# Designing a minibinder for a DUF1460 domain-containing protein

The target is a DUF1460 domain-containing protein: MKVKVWTVLFMSAYLTACAAPGPEKYQTIMDSVTAEKVNKIIRSDVIPSSGENHGEVISRVSSAFLGTPYQADTLIGGPDTPESLVVNFNGVDCFTLADYVEALTRSHDQKSFLHNLTEVRYTGGNVDYLSRRHFFSDWFATTPRNARDVTPDISPDYTTADKQLNRKPDGGEYIPGLGIHSRKINYIPGKAISQQVLDQMRNGDYVGVYSPLEGLDVSHVGIVVRHDGQVWFRNASSLAANRKVVDSPFLEYMRAKPGIVVLRAE

The starting binder is: MDITFVTKAELQELLREQRRRNYRRFVAEQGEEAGEAARAIFEAFDEGRLRGVSPAEIESLAGYISLRALLDLLERLEQ

The predicted pose of the binder on its target:
Amino acid sequence: MKVKVWTVLFMSAYLTACAAPGPEKYQTIMDSVTAEKVNKIIRSDVIPSSGENHGEVISRVSSAFLGTPYQADTLIGGPDTPESLVVNFNGVDCFTLADYVEALTRSHDQKSFLHNLTEVRYTGGNVDYLSRRHFFSDWFATTPRNARDVTPDISPDYTTADKQLNRKPDGGEYIPGLGIHSRKINYIPGKAISQQVLDQMRNGDYVGVYSPLEGLDVSHVGIVVRHDGQVWFRNASSLAANRKVVDSPFLEYMRAKPGIVVLRAE
Amino acid sequence: MDITFVTKAELQELLREQRRRNYRRFVAEQGEEAGEAARAIFEAFDEGRLRGVSPAEIESLAGYISLRALLDLLERLEQ
């Protein structure tokens, strides 16, 4: 079956001002190259790993994304636009990388992957813009939980910040209509990252770079991987020199940052 | 579940169309000068020249771009 420009135009018309009937109806949009990669990753990296620790599978799955181009704004939906479930392995940002890796790790075929992606990316699995997990801490603070906040378990010297998520410094909301959410964020200051902290990092831990802005929890997200005798930060890097998914040495990357938030999926 | 299979090029066109809609809304709300400033910020980002752009200028892009894209711009300022 060929996907044609007509299908794309129909999707475009669907996105004009009229709301789709019912919250359970949404379009899933995926290109054929991405569909092949979904099947290949599940067959090669997930199914053979049955019974392994979840974090080990995360690490293996994430390696399939090394070198994937960085691309922001690859989701479809917004204040005036009905949400679609987009799957795009041709370009990722730090958050869509995490979404895809976690959803793939839970999956046994393409159908289950698409279902799991709705639960990872959206609160309650509801494919709509305001249910999108816009903040990294939504992963532990909203249901179903994607991961547990293990930051306090990694170091007793963590700091807790009180946030008013979604509040812009000059007023208003980053995400119109989402509201302001009080949230406590635990982080380990970058200068406090010791070898003991590194030793507590596990393959597959999702790590956010703490943001000091009142309305934000983190500014960047990546995945802990261990290889070649050290800890790496696997991330979709927007740096001009990178513009792709890379492994950065974890301590070197993080020591000058405000802090780290560590979430562990099991 | 309805899956719409597209080509890579078709997906990119869908994303560009959404960006154009968001831009039009942004300009309607903030004025044409804000729109021109936003385009300049993205050109600077694409060329690796984001220095000299203030956090407040990036914050003003809320509503035009995704929160994730806005955070990536803020992160580049800190480097």
């Amino acid at each position: 079956m060929k996907v044609k420009v007509w299908t794309v135009l129909f999707m475009s018309a669907y996105l004009t001002a009229c709301a789709a009937p019912g919250p359970e109806k949404y379009q899933t949009i995926m290109d054929s190259v991405t569909a092949e990669k979904v099947n290949k990753i599940i067959r090669s990296d997930v199914i053979p790993s049955s019974g392994e620790n979840h974090g080990e599978v995360i690490s293996r799955v994430s390696s399939a994304f090394l070198g994937t181009p960085y691309q922001a704004d690859t989701l479809i939906g917004g204040p005036d636009t009905p949400e679609s479930l987009v799957v795009n392995f041709n370009g990722v940002d730090c958050f869509t990388l995490a979404d895809y890796v976690e959803a793939l790790t839970r999956s046994h075929d393409q159908k289950s992957f698409l279902h799991n992606l709705t639960e990872v990316r959206y609160t309650g699995g509801n494919v709509d813009y305001l249910s999108r997990r816009h903040f990294f801490s939504d992963w532990f603070a909203t249901t179903p939980r994607n991961a547990r906040d293990v930051t306090p378990d990694i170091s007793p010297d963590y700091t807790t910040a009180d946030k008013q998520l979604n509040r812009k410094p000059d007023g208003g909301e980053y995400i119109p209509g989402l509201g302001i959410h009080s949230r406590k964020i635990n982080y380990i200051p970058g200068k406090a990252i010791s070898q003991q902290v590194l030793d507590q990092m596990r393959n597959g831990d999702y790590v956010g770079v703490y943001s000091p802005l009142e309305g934000l929890d983190v500014s960047h997200v990546g995945i802990v991987v261990r290889h070649d005798g050290q800890v790496w930060f696997r991330n979709a890097s927007s740096l001009a020199a990178n513009r792709k998914v890379v492994d950065s040495p974890f301590l070197e990357y993080m020591r000058a940052k405000p802090g780290i938030v560590v979430l562990r999926a099991e | 579940m309805d899956i719409t299979f597209v080509t890579k090029a078709e997906l990119q066109e869908l994303l560009r169309e959404q960006r154009r809609r968001n831009y039009r809304r942004f300009v309607a709300e903030q004025g044409e000068e804000a729109g021109e400033a936003a385009r300049a910020i993205f050109e600077a980002f694409d060329e690796g020249r984001l220095r000299g752009v203030s956090p407040a200028e990036i914050e003003s892009l809320a509503g035009y771009i995704s929160l994730r894209a806005l955070l990536d711009l803020l992160e580049r300022l800190e480097q």

All structures and changes in binding described here are computed predictions, unconfirmed by measurement.

## The first helix and the loop at position 66

What happens on mutating the binder's leucine 14 to methionine and serine 66 to arginine? The modelled interaction gets weaker. Met14 keeps its contact with the target's Ile29 and adds Ile76. Arg66, however, loses serine's hydrogen bonds to the target's Asp73 and brings a positive charge near its Arg132. That looks like the costlier mutation, though this candidate cannot separate them.

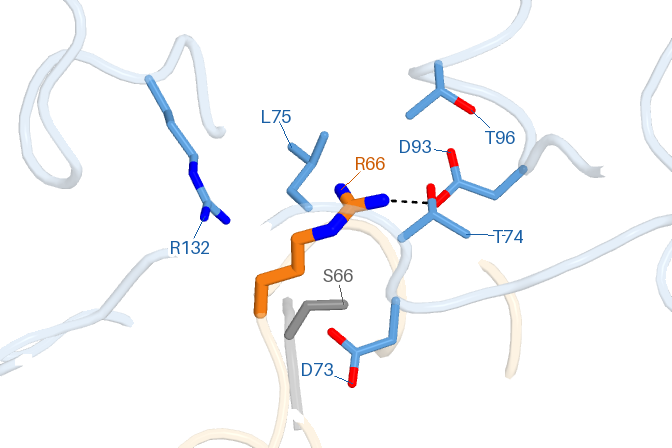
Serine 66 to arginine near the target's Asp73 and Arg132, with the old side chain gray, the new one orange and target residues blue. Throughout, dashed lines are the polar contacts of just the one model drawn; some don't hold up in repeat predictions, and the text doesn't count them.

How does the first helix take lysine 8 to tyrosine and arginine 19 to tyrosine? Together they are expected to reduce affinity sharply. In the baseline, Lys8 lies against the target's Asp31, Val33 and Asn90, while Arg19 forms a salt bridge with its Asp73. Losing positive charges beside these aspartates could explain the result, but the candidate has no reliable binding pose to inspect.

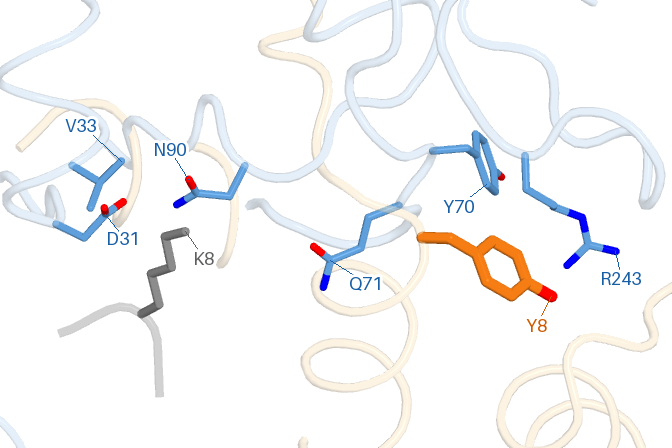
Lysine 8 to tyrosine, overlaid on the baseline pose near the target's Asp31, Val33 and Asn90.

## The fourth helix and the loop before it

What does arginine 76 to glutamine do in the fourth helix? This candidate comes out ahead in the prediction and becomes the baseline. Arg76 rests against the target's Ser238 and Leu239, which Gln76 only grazes. Elsewhere, the binder's Glu78 gains a backbone hydrogen bond with the target's Lys257. Shedding a long, charged side chain may help, although the local contacts do not explain the gain.

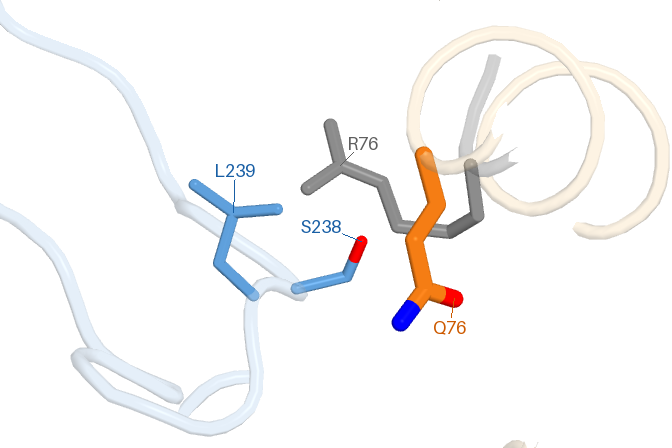
Arginine 76 to glutamine beside the target's Ser238 and Leu239.

And serine 66 to tyrosine? It is predicted to diminish binding greatly. The ring reaches the target's Leu75, but the hydrogen bonds to its Asp73 disappear. Both arginine and tyrosine lose these bonds, which suggests that this loop needs a small polar residue able to sit close to the aspartate.

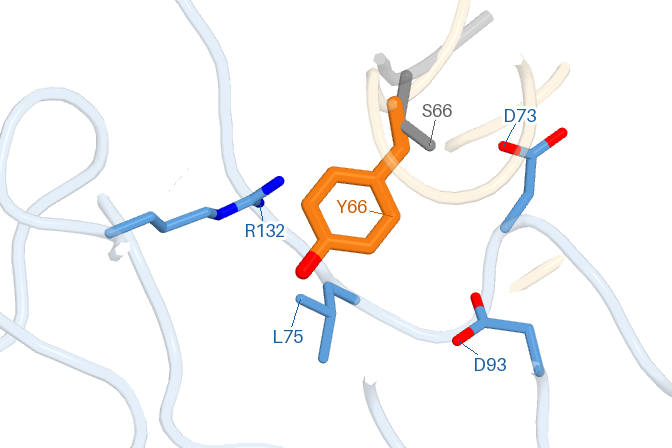
Serine 66 to tyrosine near the target's Asp73 and Leu75.

How about leucine 70 to valine with aspartate 72 to tryptophan? The pair comes out behind in the prediction. The shorter Val70 loses leucine's contact with the target's Tyr174. Trp72 removes a negative charge near the target's Asp93, touches Tyr70, Ala72 and Ser238, and trades a hydrogen bond with Tyr70 for one with Ser238. Either mutation could be responsible, and the new contacts evidently do not compensate.

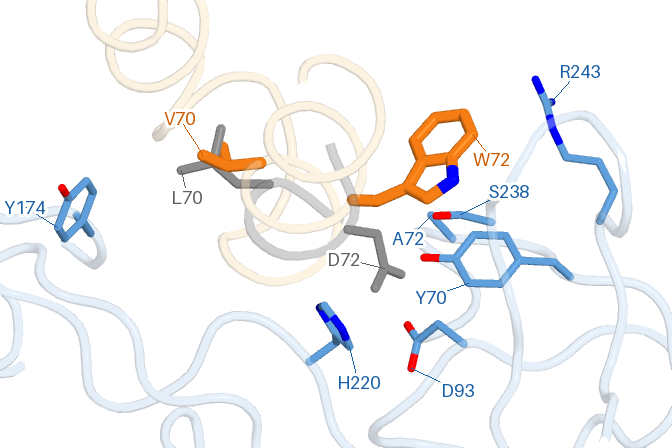
Leucine 70 to valine and aspartate 72 to tryptophan, with the target's Tyr174, Tyr70 and Ser238.

## The first helix and outlying positions

What follows from leucine 11 to phenylalanine plus isoleucine 65 to valine? The candidate is expected to be a stronger binder, and both mutations carry forward into the baseline. Leu11 touches the target's Asn88, whereas Phe11 also reaches Ile29, Thr74 and Val86. Binder position 65 only brushes the target's Asp73 with either side chain. The likelier explanation is that the ring fills a partly hydrophobic patch more fully.

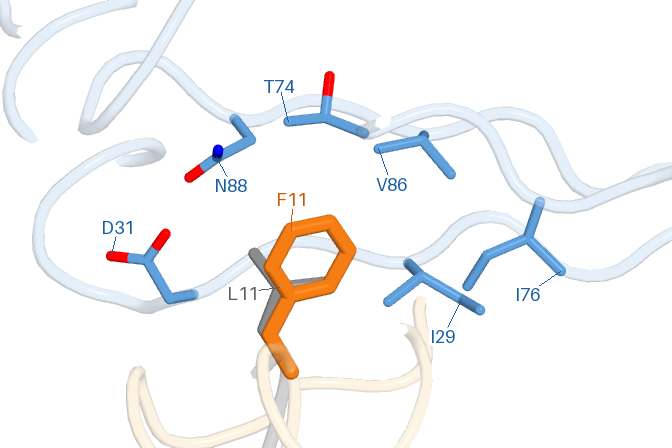
Leucine 11 to phenylalanine among the target's Ile29, Thr74, Val86 and Asn88.

Does aspartate 2 to proline matter? Predicted affinity is essentially unchanged, so the baseline stands. Both residues make only glancing contact with the target's Thr28, and this end of the binder seems to tolerate a more rigid backbone.

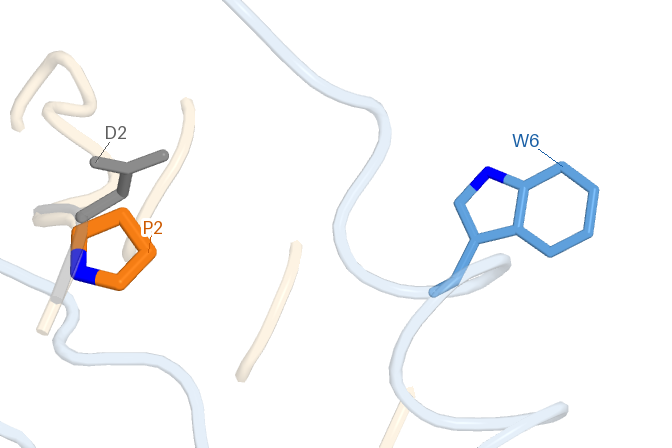
Aspartate 2 to proline, shown with the target's Trp6.

What about glutamate 10 to methionine with glutamate 59 to glycine? The modelled interaction gets much weaker, and no dependable pose emerges. Glu10 has no lasting target contact in the baseline, while Glu59 rests on the target's Pro169. Glycine removes that side chain and might loosen the third helix, but the cause remains unresolved.

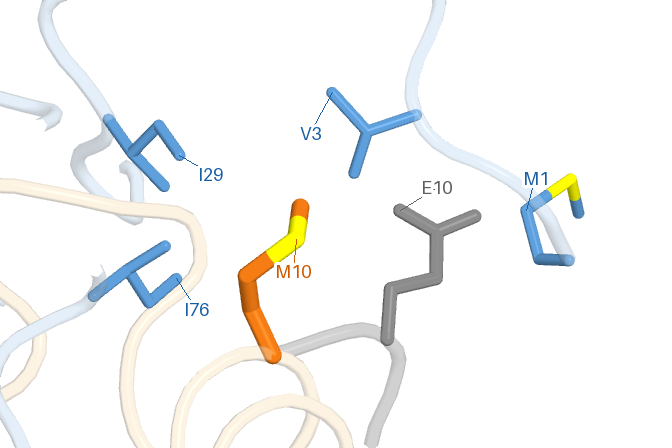
Glutamate 10 to methionine, overlaid on the baseline pose with the target's Ile29 and Ile76.

## Polar positions along the fourth helix

What is the effect of arginine 68 to glutamine? The prediction stays about level, and the baseline keeps arginine. Both side chains lie against the target's Phe95, so that contact apparently does not need a positive charge.

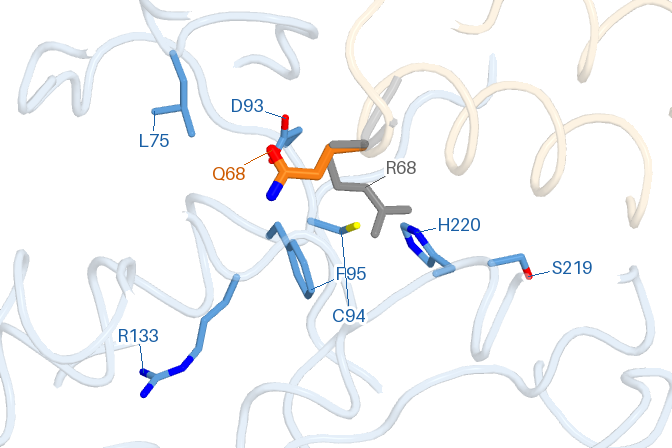
Arginine 68 to glutamine beside the target's Phe95.

How does glutamine 76 to methionine compare? It is expected to bind about as well, and glutamine stays. Met76 skims the target's Leu239, much as Gln76 does. Since two different neutral residues perform alike, the earlier gain probably owes more to removing arginine than to anything special about glutamine.

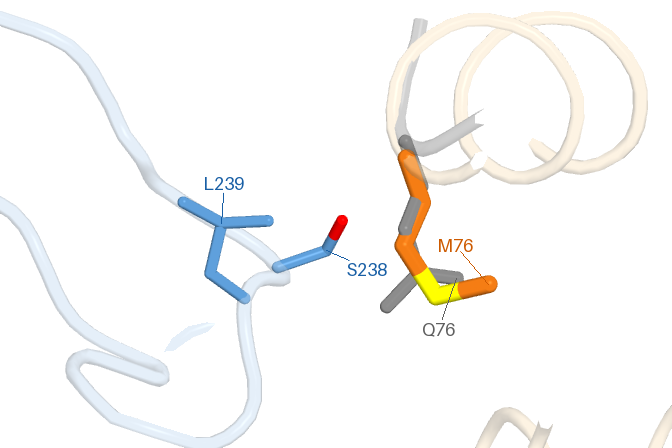
Glutamine 76 to methionine near the target's Ser238 and Leu239.

And glutamate 75 to glutamine? Modelled binding holds steady, so the mutation is not kept. Glu75 contacts the target's Ser219 and His220 and hydrogen-bonds to Tyr253. Gln75 remains against His220 and hydrogen-bonds to it and Ser238 instead. This polar patch seems to accept either arrangement.

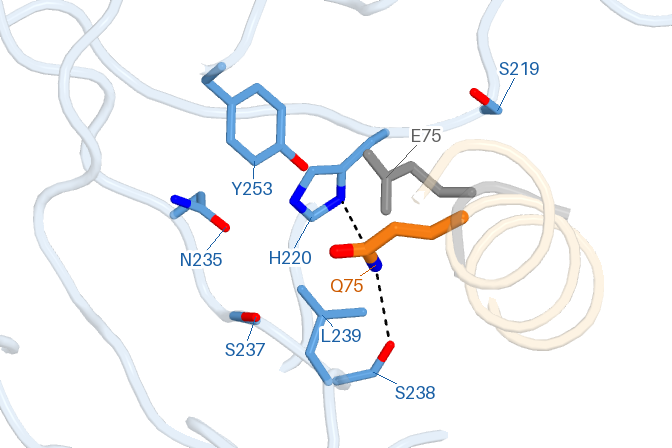
Glutamate 75 to glutamine among the target's His220, Ser238 and Tyr253.

## The N-terminus and the interface edges

What comes of methionine 1 to phenylalanine with leucine 70 to methionine? Expected affinity hardly moves, and neither is adopted. Binder position 1 remains loosely associated with the target's Tyr26. Met70 preserves the contact with the target's Tyr174 that valine lost and adds Leu216, suggesting that a hydrophobic residue here needs enough reach.

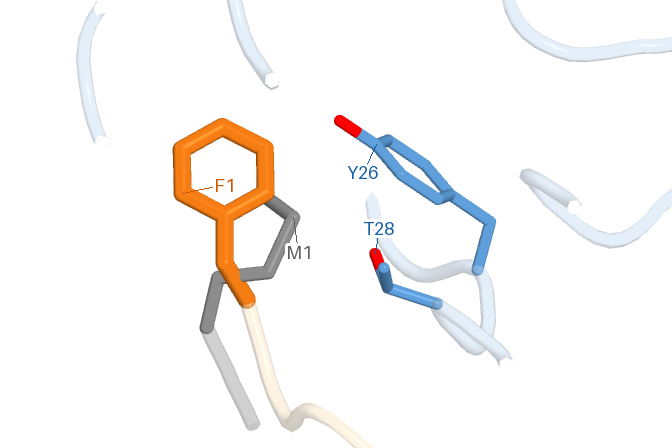
Methionine 1 to phenylalanine near the target's Tyr26 and Thr28.

How do glutamate 10 to tyrosine and valine 65 to histidine fare? This candidate falls far behind in the prediction and lacks a trustworthy pose. In the baseline, Glu10 makes no persistent target contact and Val65 only grazes the target's Asp73, so lost contacts offer little explanation. Either ring might disturb the fold or the fit.

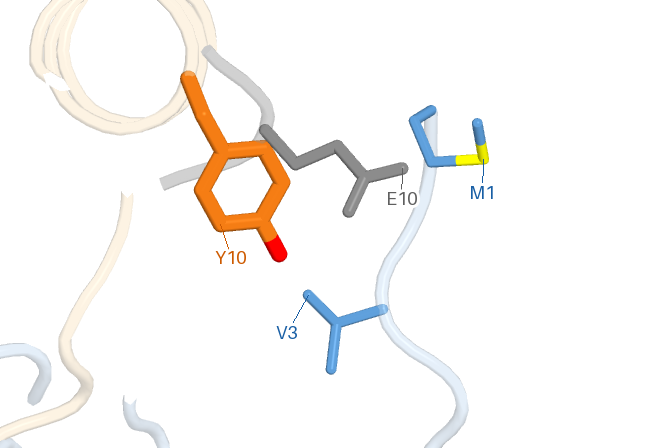
Glutamate 10 to tyrosine, overlaid on the baseline pose with the target's Met1 and Val3.

What if aspartate 2 to proline accompanies valine 65 to isoleucine? The two leave predicted binding much the same, and the baseline holds. Their light contacts with the target's Thr28 and Asp73 persist. Proline alone is neutral, and restoring isoleucine alongside it costs nothing evident, which points to Phe11 as the source of the earlier paired gain.

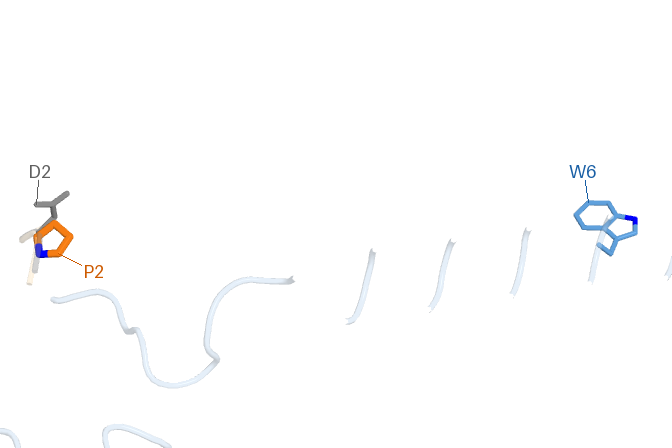
Aspartate 2 to proline, drawn with the target's Trp6.

What does glutamate 10 to glutamine change? The modelled affinity is about the same, so glutamate remains. Neither side chain steadily touches the target. Losing this charge alone therefore seems unlikely to explain the results with methionine and tyrosine, though their bulk or hydrophobicity could still matter.

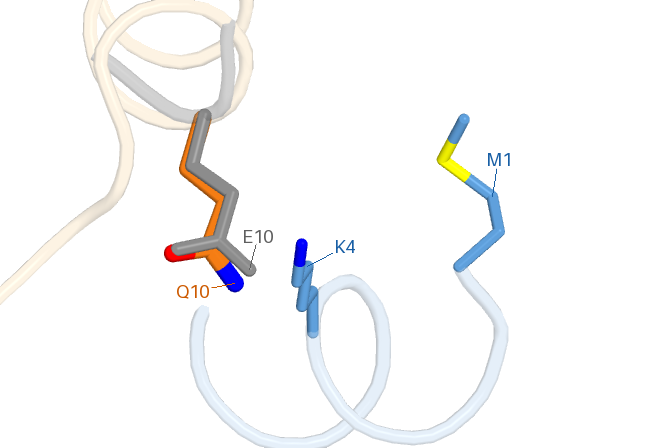
Glutamate 10 to glutamine with the target's Met1 and Lys4.

## The resulting interface

The best design carries leucine 11 to phenylalanine, isoleucine 65 to valine and arginine 76 to glutamine. It has a confidently modelled interface and is expected to be a much stronger binder than the starting design.

Its sequence is: MDITFVTKAEFQELLREQRRRNYRRFVAEQGEEAGEAARAIFEAFDEGRLRGVSPAEIESLAGYVSLRALLDLLEQLEQ

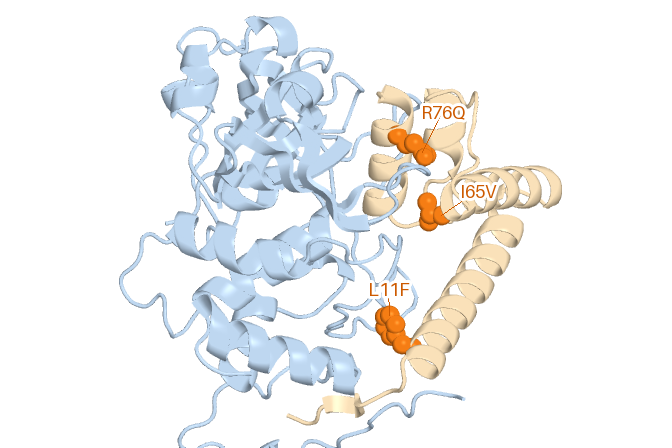
The final complex, with the target pale blue, the binder pale orange and mutated side chains as orange spheres.

The predictions favor an aromatic side chain at binder position 11, covering the target's Ile29, Thr74, Val86 and Asn88, and a small hydrogen-bonding serine at 66, facing its Asp73. They prefer neutral glutamine or methionine to arginine at 76, and accept leucine or methionine at 70. With evidence only from paired mutations, they also support keeping the binder's Lys8, Arg19, Glu59 and Asp72.

Some modelled contacts go untested: the binder's Thr4 and Val6 pair through their backbones with the target's Thr28–Met30 strand, and the binder's Leu67 nestles against the target's Phe135, Tyr174 and Ile175.

Binder positions 1, 2, 68 and 75 tolerate the substitutions tried. The predictions argue most directly against a bulky residue at 66, and more tentatively against shortening 70 or placing large side chains at 10 and 65.